Target: the putative bacteriocin transport accessory protein of Streptococcus.

Target sequence: MTRYEEAVSAFEPITVAQARERIASEAKFILFMGYPTCPFCQRFVPKLSVVAKEIDAKIAYINSQDWNQAEDIQAFRKRYGIATVPALFVAENGAAKVVCDSSLSLEDIEDFIS

Starting nanobody, numbered sequentially along the chain: QVQLQESGGGLVQPGGSLRLSCAASGFTSNIAVMSWVRQAPGEGREWVSSISVKSGETYYDDSVKGRFTIARDNVKNTLYLLMDSLKSDDTAVYYCTTMVRVGRRKIITDVWGQGTQVTVSS

Structure prediction before any mutation:
């Protein structure tokens, strides 16, 4: 199992439809988008996994190359301006924010999802 | 900071048409995408349509495809939603929202308008 696969194994895999539902209904929702062979994703997601474990944050996961959802993923990314992966998305109190930056430190990641 | 103000809502019969407008003001050069989102009473917010500011590409939820048209006047920084063949299920508050680039960390965030009411009833 790759470091990517190990890291995302702690996350909840969901569909785009489920992401839209969670954004609408939950006080706080955290989503990671990426794909296993993406080098930037491979550097980023282990850092996210460490932070999520440390602060007991629940992270949802969408494989950005899931062809079964390609149109939905495209629409979601266009709605939220998610130009590149890895992407870290937080929806809280009716507002969303996104960062697409694999170079974030553990402190930056914690600040973003807290 | 970007500010958004919607207008053009109202009462219309099923099968009718409306045009919603959203005027964007303030620091608008950082807007990446503009969208319409709606919320019926007692329900969650439902994405309706988006337009990319850079490419002009448009995207629609399946429930409105073929009936609604999103458009942007880039000179006036005004977003439109042309709604045709309206149904009772389209009754909702319609919000204009944008994702705006912020700071040096490649972060983009939501900005929301106050909403405009659309009511479709016989």

The structures and binding effects described here, however plausible, are computed predictions rather than measurements.

## Mutant 1: S50D

The starting nanobody is the reference until a mutant improves on it. Its S50, in CDR2, grazes target R79. How does S50D affect predicted binding strength?

Result: It falls sharply, and no reliable binding pose emerges. Aspartate might seem a natural partner for arginine, but this spot may lack room for a larger, charged side chain.

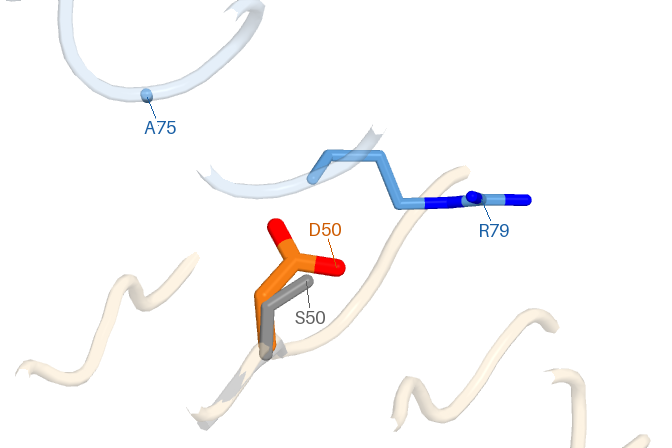
S50D overlaid on the reference pose, with the old side chain gray, the new one orange and target A75 and R79 blue. These views use one predicted model apiece and draw its polar contacts as dashes; a bond that most other predictions lack is treated as absent in the text.

## Mutant 2: S35W, Y59L, I108Q

Binder S35 (CDR1) rests against target R79, and Y59 (CDR2) against target Q74 and K78. Binder I108 (CDR3) contacts target G81 and V98, sharing a backbone hydrogen bond with the latter. Is the S35W, Y59L, I108Q mutant a downgrade?

Result: Yes, a large predicted downgrade, with no dependable pose. Crowding at 35, a lost aromatic ring at 59 or polarity at 108 could each contribute.

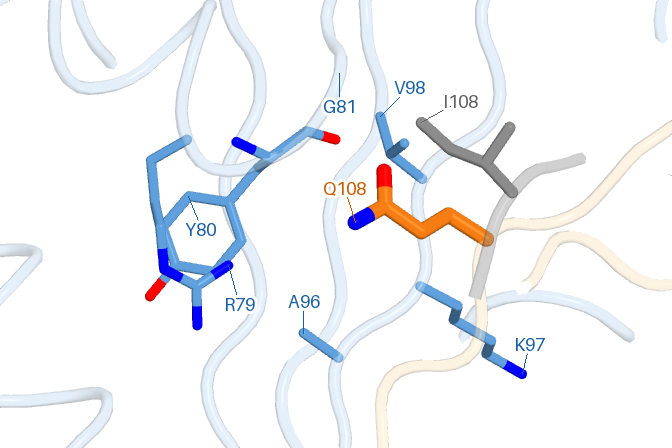
I108Q beside target Y80, G81 and V98.

## Mutant 3: S35I, K106R, D110N

Binder S35 contacts target R79. In CDR3, K106 skims target V98 to C100, while D110 forms a salt bridge with target R79, lies against A95 and A96, and hydrogen-bonds to the A96 backbone. Do S35I, K106R and D110N make the binder less effective?

Result: Yes, far less effective in the prediction, and its placement is uncertain. Neutral asparagine cannot keep the salt bridge, though the other mutations may also matter.

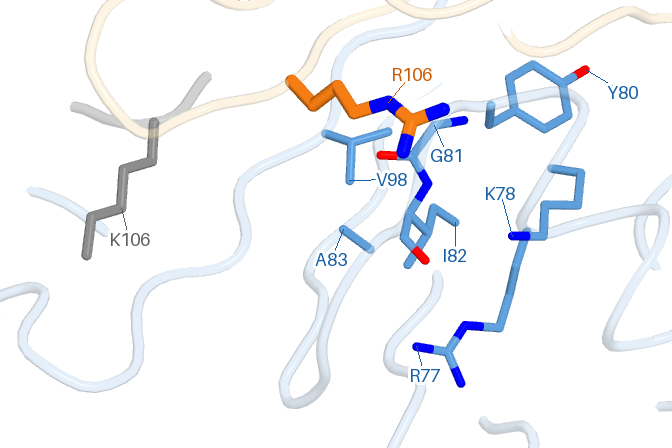
K106R overlaid on the reference pose, with target G81, I82, A83 and V98.

## Mutant 4: I108L

Binder I108 sits against target G81 and V98 and pairs with the V98 backbone. What would you anticipate from I108L?

Result: An improvement in predicted binding, making this the new reference. Leucine keeps the same contacts, while binder S35 loosens from target R79 and binder W112 loses its hydrogen bond to target G94. The contacts do not explain the gain; perhaps branching farther from the backbone fits better.

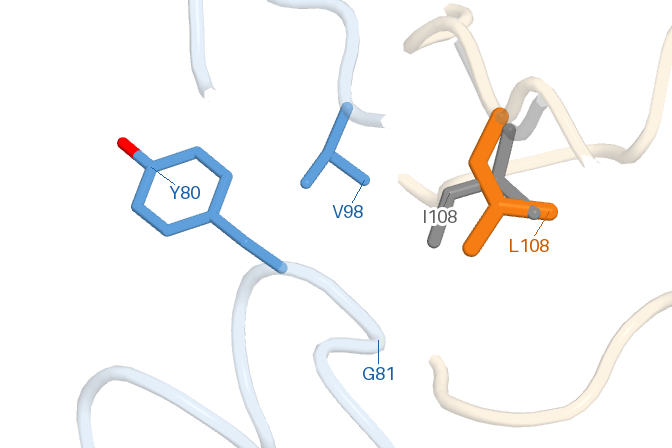
I108L beside target Y80, G81 and V98.

## Mutant 5: V33Y, R105L, L108H

Binder V33 (CDR1) brushes target K78, R105 (CDR3) forms a salt bridge with target D108, and L108 contacts target G81 and V98. Does combining V33Y, R105L and L108H outperform the reference?

Result: No, it is predicted to underperform badly. Y33 hydrogen-bonds to target K78 and touches K78 and G81, but L105 finds no lasting partner and H108 keeps only its backbone bond. The lost packing and salt bridge may outweigh the gains.

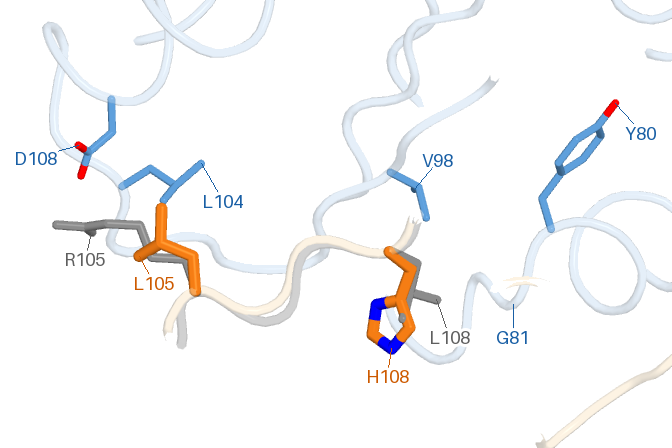
L108H and R105L with target G81, V98, L104 and D108.

## Mutant 6: V33Y, D110I

Binder V33 lightly meets target K78, and D110 lies against target A95 and A96, bonding to the A96 backbone. What do V33Y and D110I do to binding strength?

Result: Predicted strength drops steeply, with no trustworthy pose. Isoleucine removes a polar side chain from 110, but V33Y, shared with the previous mutant, is also suspect.

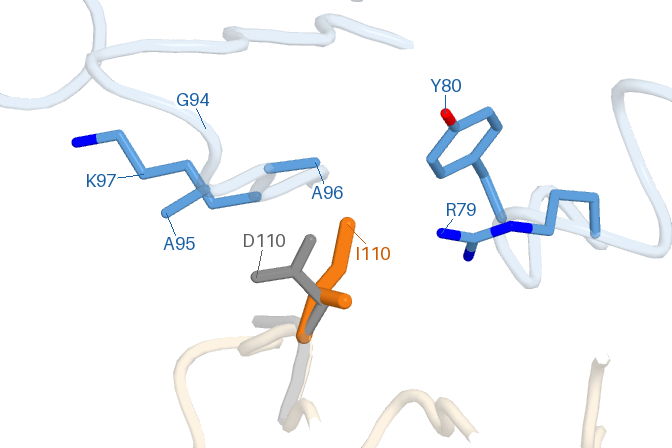
D110I overlaid on the reference pose near target R79, A95 and A96.

## Mutant 7: S52M, K54S

Neither S52 nor K54, in the binder's CDR2, touches the target consistently. Should S52M with K54S count as a downgrade?

Result: No, a predicted upgrade, and both mutations join I108L in the reference. M52 reaches target K78, while S54 stays out of contact. Flexible methionine plausibly suits lysine's hydrocarbon stem, although removing the positive charge at 54 may also help.

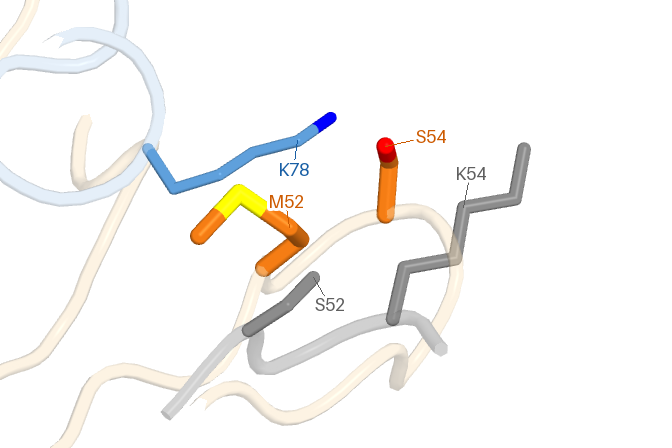
S52M and K54S with target K78.

## Mutant 8: Y59T, M99G

Binder Y59 leans on target Q74 and K78, and M99 (CDR3) on target Y80. Do Y59T and M99G weaken binding?

Result: Yes, predicted binding is much weaker, without a well-defined pose. Both side chains shrink, probably giving up packing against the target helix.

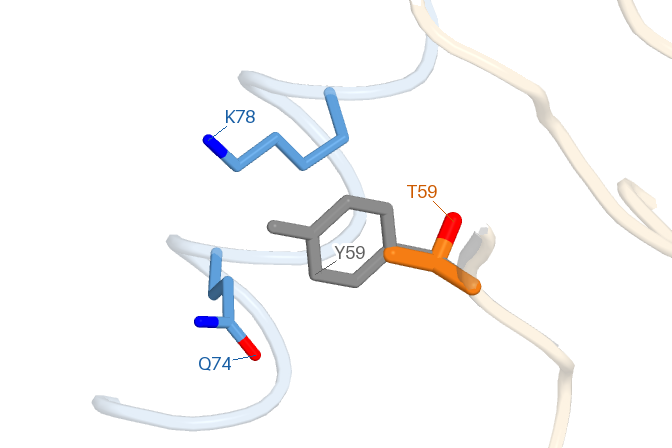
Y59T overlaid on the reference pose beside target Q74 and K78.

## Mutant 9: V33H, K106Y

Binder V33 grazes target K78, R79 and G81, and K106 skims target V98 to C100. What would you expect from V33H with K106Y?

Result: A large decline in predicted binding. H33 touches target K78 and R79 and hydrogen-bonds to their backbones, and Y106 makes a backbone bond with target C100. Binder R105 adds a salt bridge to target D101 and contact with L104. These added contacts leave the decline unexplained.

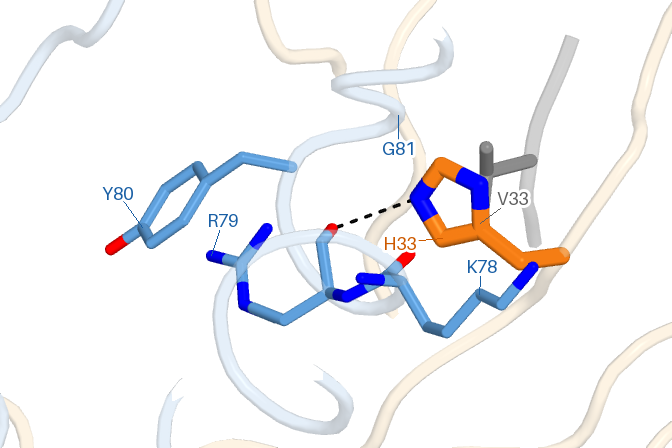
V33H beside target K78, R79 and G81.

## Mutant 10: S35F, S50I, L108M

Binder S35 just reaches target R79, S50 brushes target K78 and R79, and L108 rests on target G81 and V98. Do S35F, S50I and L108M together beat the reference?

Result: No, they fall far short in the prediction, leaving no reliable pose. Two bulky replacements for serine may crowd target R79; methionine's effect cannot be separated from theirs.

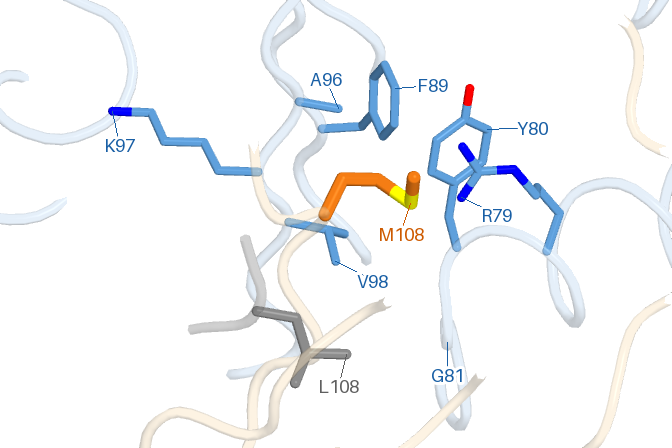
L108M overlaid on the reference pose near target Y80, G81 and V98.

## Mutant 11: S50G, R105Y

Binder S50 lightly touches target K78 and R79, while R105 pairs with target D108. How do S50G and R105Y change binding strength?

Result: Predicted strength decreases. G50 has no stable contact, and Y105 trades the salt bridge for packing against target L104. Binder E57 gains a salt bridge to target K78, and binder D62 no longer sits near the like-charged target E71. Glycine's flexibility or the tyrosine's fit may offset those benefits.

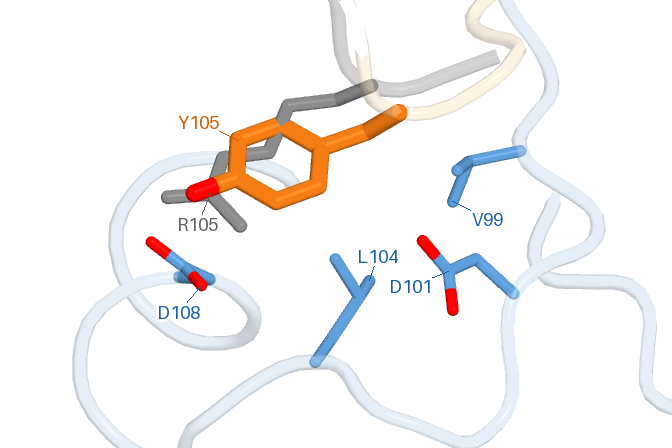
R105Y with target D101, L104 and D108.

## Mutant 12: S35Q, I107L, L108N

Binder S35 grazes target R79. In CDR3, I107 nestles against target V99 and F112, and L108 against target G81 and V98. Are S35Q, I107L and L108N a step down?

Result: Yes, a large predicted step down, with the pose unresolved. Reshaping one hydrophobic contact and making its neighbor polar could disrupt packing along the target strand, and glutamine may crowd position 35.

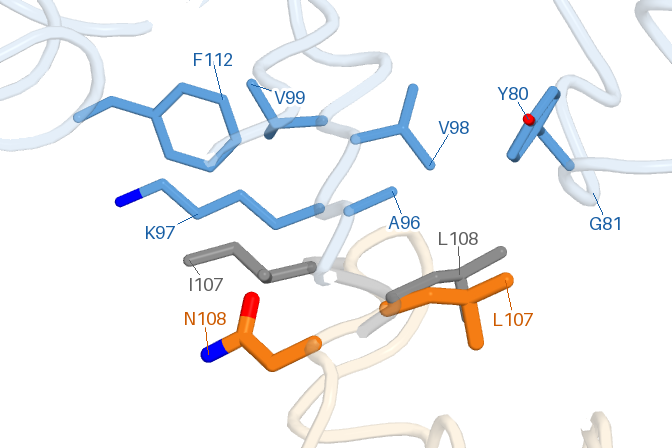
L108N and I107L with target G81, V98, V99 and F112.

## Mutant 13: V33I, T97L, D110K

Binder V33 skims target K78, R79 and G81, T97 (CDR3) brushes target R79, and D110 contacts target A95 and A96. Do V33I, T97L and D110K impair binding?

Result: Yes, severely in the prediction, and no convincing pose remains. Lysine may repel target R79, while the other two mutations add bulk near it.

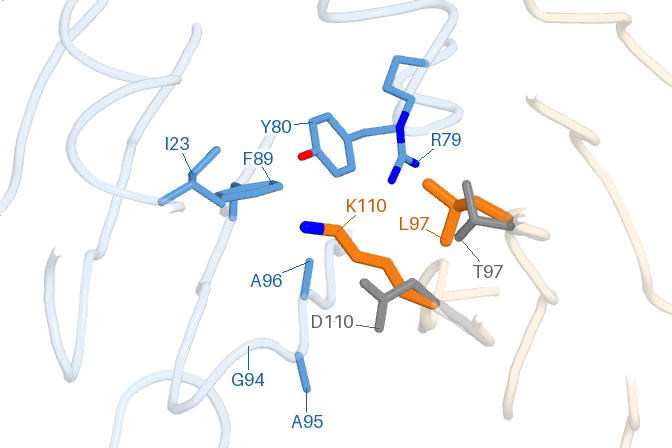
D110K and T97L overlaid on the reference pose near target R79, Y80 and A96.

## Mutant 14: S35G, T97I, D110Y

Binder S35 and T97 make glancing contact with target R79, and D110 bonds to the target's A96 backbone. What should follow from S35G, T97I and D110Y?

Result: A steep predicted decline, with no dependable placement. Tyrosine may be too large for position 110, though its share of the loss is unknown.

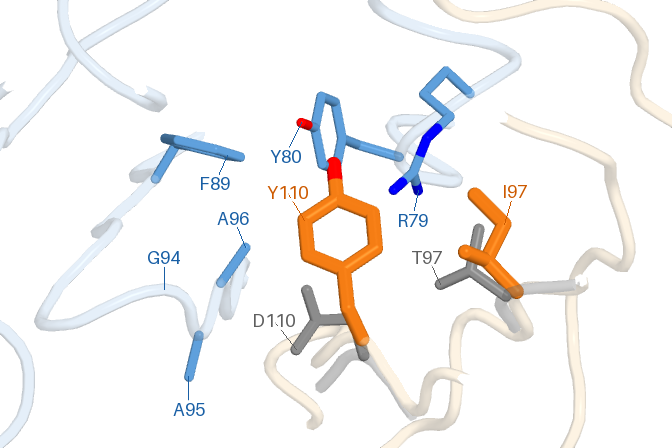
D110Y and T97I overlaid on the reference pose near target R79, A95 and A96.

## Mutant 15: L108W, D110W

Binder L108 and D110 grip a target strand through backbone hydrogen bonds to V98 and A96. Does L108W with D110W outperform the reference?

Result: No, predicted binding is far poorer and the pose uncertain. Two large rings could keep the backbones too far apart to pair.

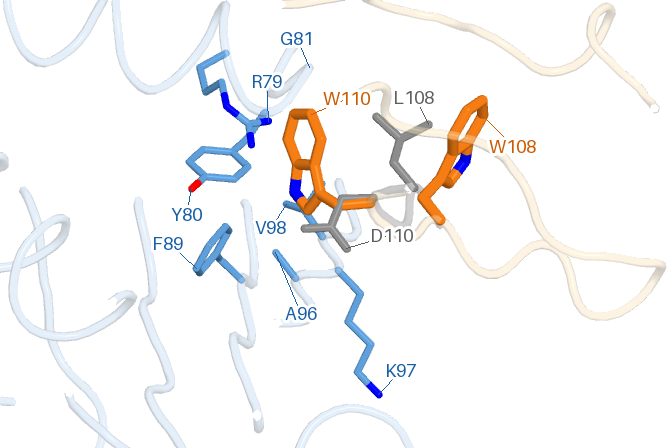
L108W and D110W overlaid on the reference pose near target Y80, A96 and V98.

## Mutant 16: V33E

Binder V33 sits at the edge of target K78, R79 and G81. What is the impact of V33E?

Result: Predicted binding weakens greatly, with no reliable pose despite the nearby positive charges. Glutamate may lose its surrounding water here without forming a compensating salt bridge.

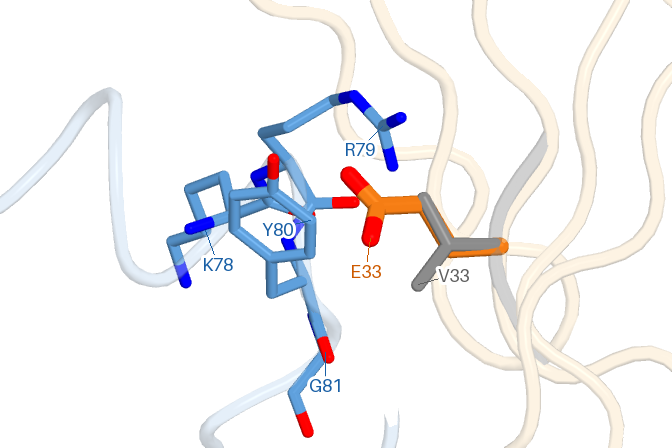
V33E overlaid on the reference pose beside target K78, R79 and G81.

## Mutant 17: S35K, M99Y, R105K

Binder S35 brushes target R79, M99 rests on target Y80, and R105 pairs with target D108. Is the S35K, M99Y, R105K mutant a downgrade?

Result: Yes, a major predicted downgrade, lacking a clear pose. R105K preserves charge, so repulsion between K35 and target R79 or crowding by Y99 seems the likelier cause.

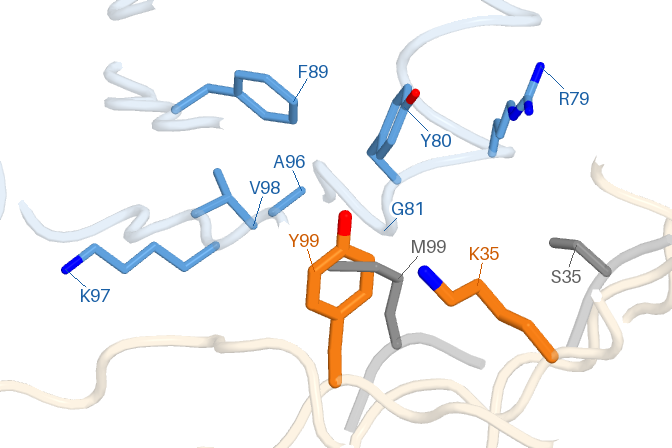
M99Y and S35K with target R79 and Y80.

## Mutant 18: E57Y, D110S

Binder E57 (CDR2) grazes target K78, while D110 contacts target A95 and A96. Do E57Y and D110S make the binder less effective?

Result: No, it is predicted to be about equally effective, and the reference stays. Y57 has no lasting contact, but S110 keeps the packing and hydrogen bonds with target A96, and binder W112 regains its bond to target G94. A small hydroxyl side chain appears able to stand in for aspartate.

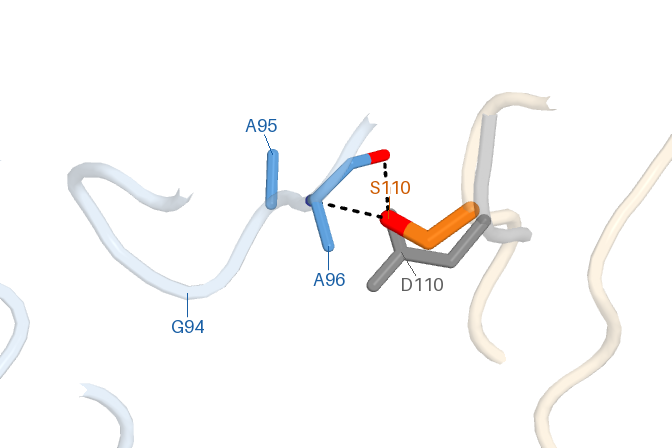
D110S beside target G94, A95 and A96.

## Mutant 19: S50A, R105G, D110E

Binder S50 skims target K78 and R79, R105 pairs with target D108, and D110 contacts target A95 and A96. What would you anticipate from S50A, R105G and D110E?

Result: An improvement in predicted binding, and all three are kept. A50 and G105 make no steady contact. E110 retains the bonds to target A96 and forms a salt bridge with R79, as D110 did in the starting design. Binder framework residue W47 gains contact with target R20, F76 and Y80. Glutamate's longer reach and this broader packing may explain the gain, but no single mutation can be credited.

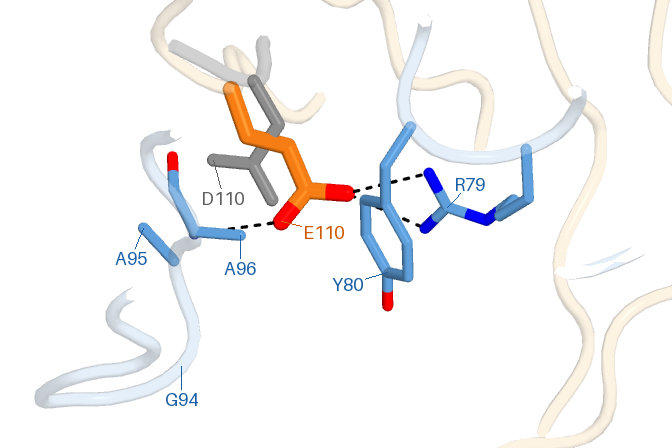
D110E with target R79, Y80 and A96.

## The resulting design

The best design carries S50A, S52M, K54S, R105G, I108L and D110E. It has a confidently modelled interface and is predicted to bind far better than the start.

Its sequence: QVQLQESGGGLVQPGGSLRLSCAASGFTSNIAVMSWVRQAPGEGREWVSAIMVSSGETYYDDSVKGRFTIARDNVKNTLYLLMDSLKSDDTAVYYCTTMVRVGRGKILTEVWGQGTQVTVSS

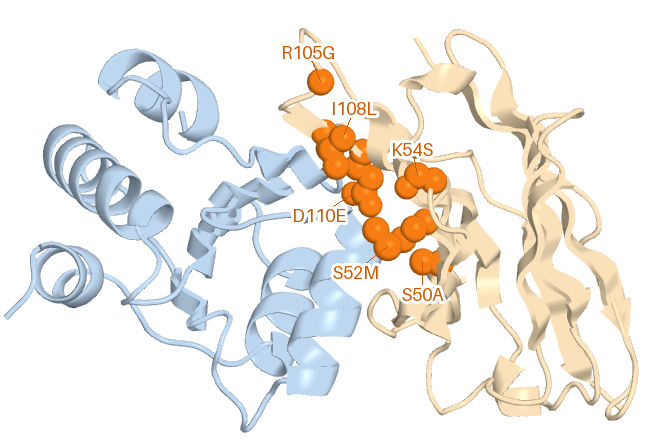
The whole final complex, with the target pale blue, the binder pale orange and side chains that differ from the start as orange spheres.

## What this target wants

The predictions favor a CDR3 whose positions 108 and 110 pair with the backbone of target V98 and A96. Hydrophobic side chains surround this pairing: M99 on target Y80, I107 on target V99 and F112, and leucine in preference to isoleucine at 108. At 110, glutamate reaches target R79, and serine appears tolerated. The salt bridge from binder 105 is dispensable in the best design, where K106 pairs with target D101.

Along the target helix from A75 to Y80, the predictions favor aromatic packing from binder W47 and Y59, with M52 and acidic E57 meeting target K78. Binder positions 35 and 50 fare best small, as serine and alanine, and nothing tried at 33 improves on valine.

They disfavor glutamate at 33 and aspartate at 50, despite the target's positive charges nearby. Less certainly, because these mutations come in combinations, they also disfavor bulk at 35 or 97, polar or very large residues at 108, and bulky hydrophobic or positive residues at 110.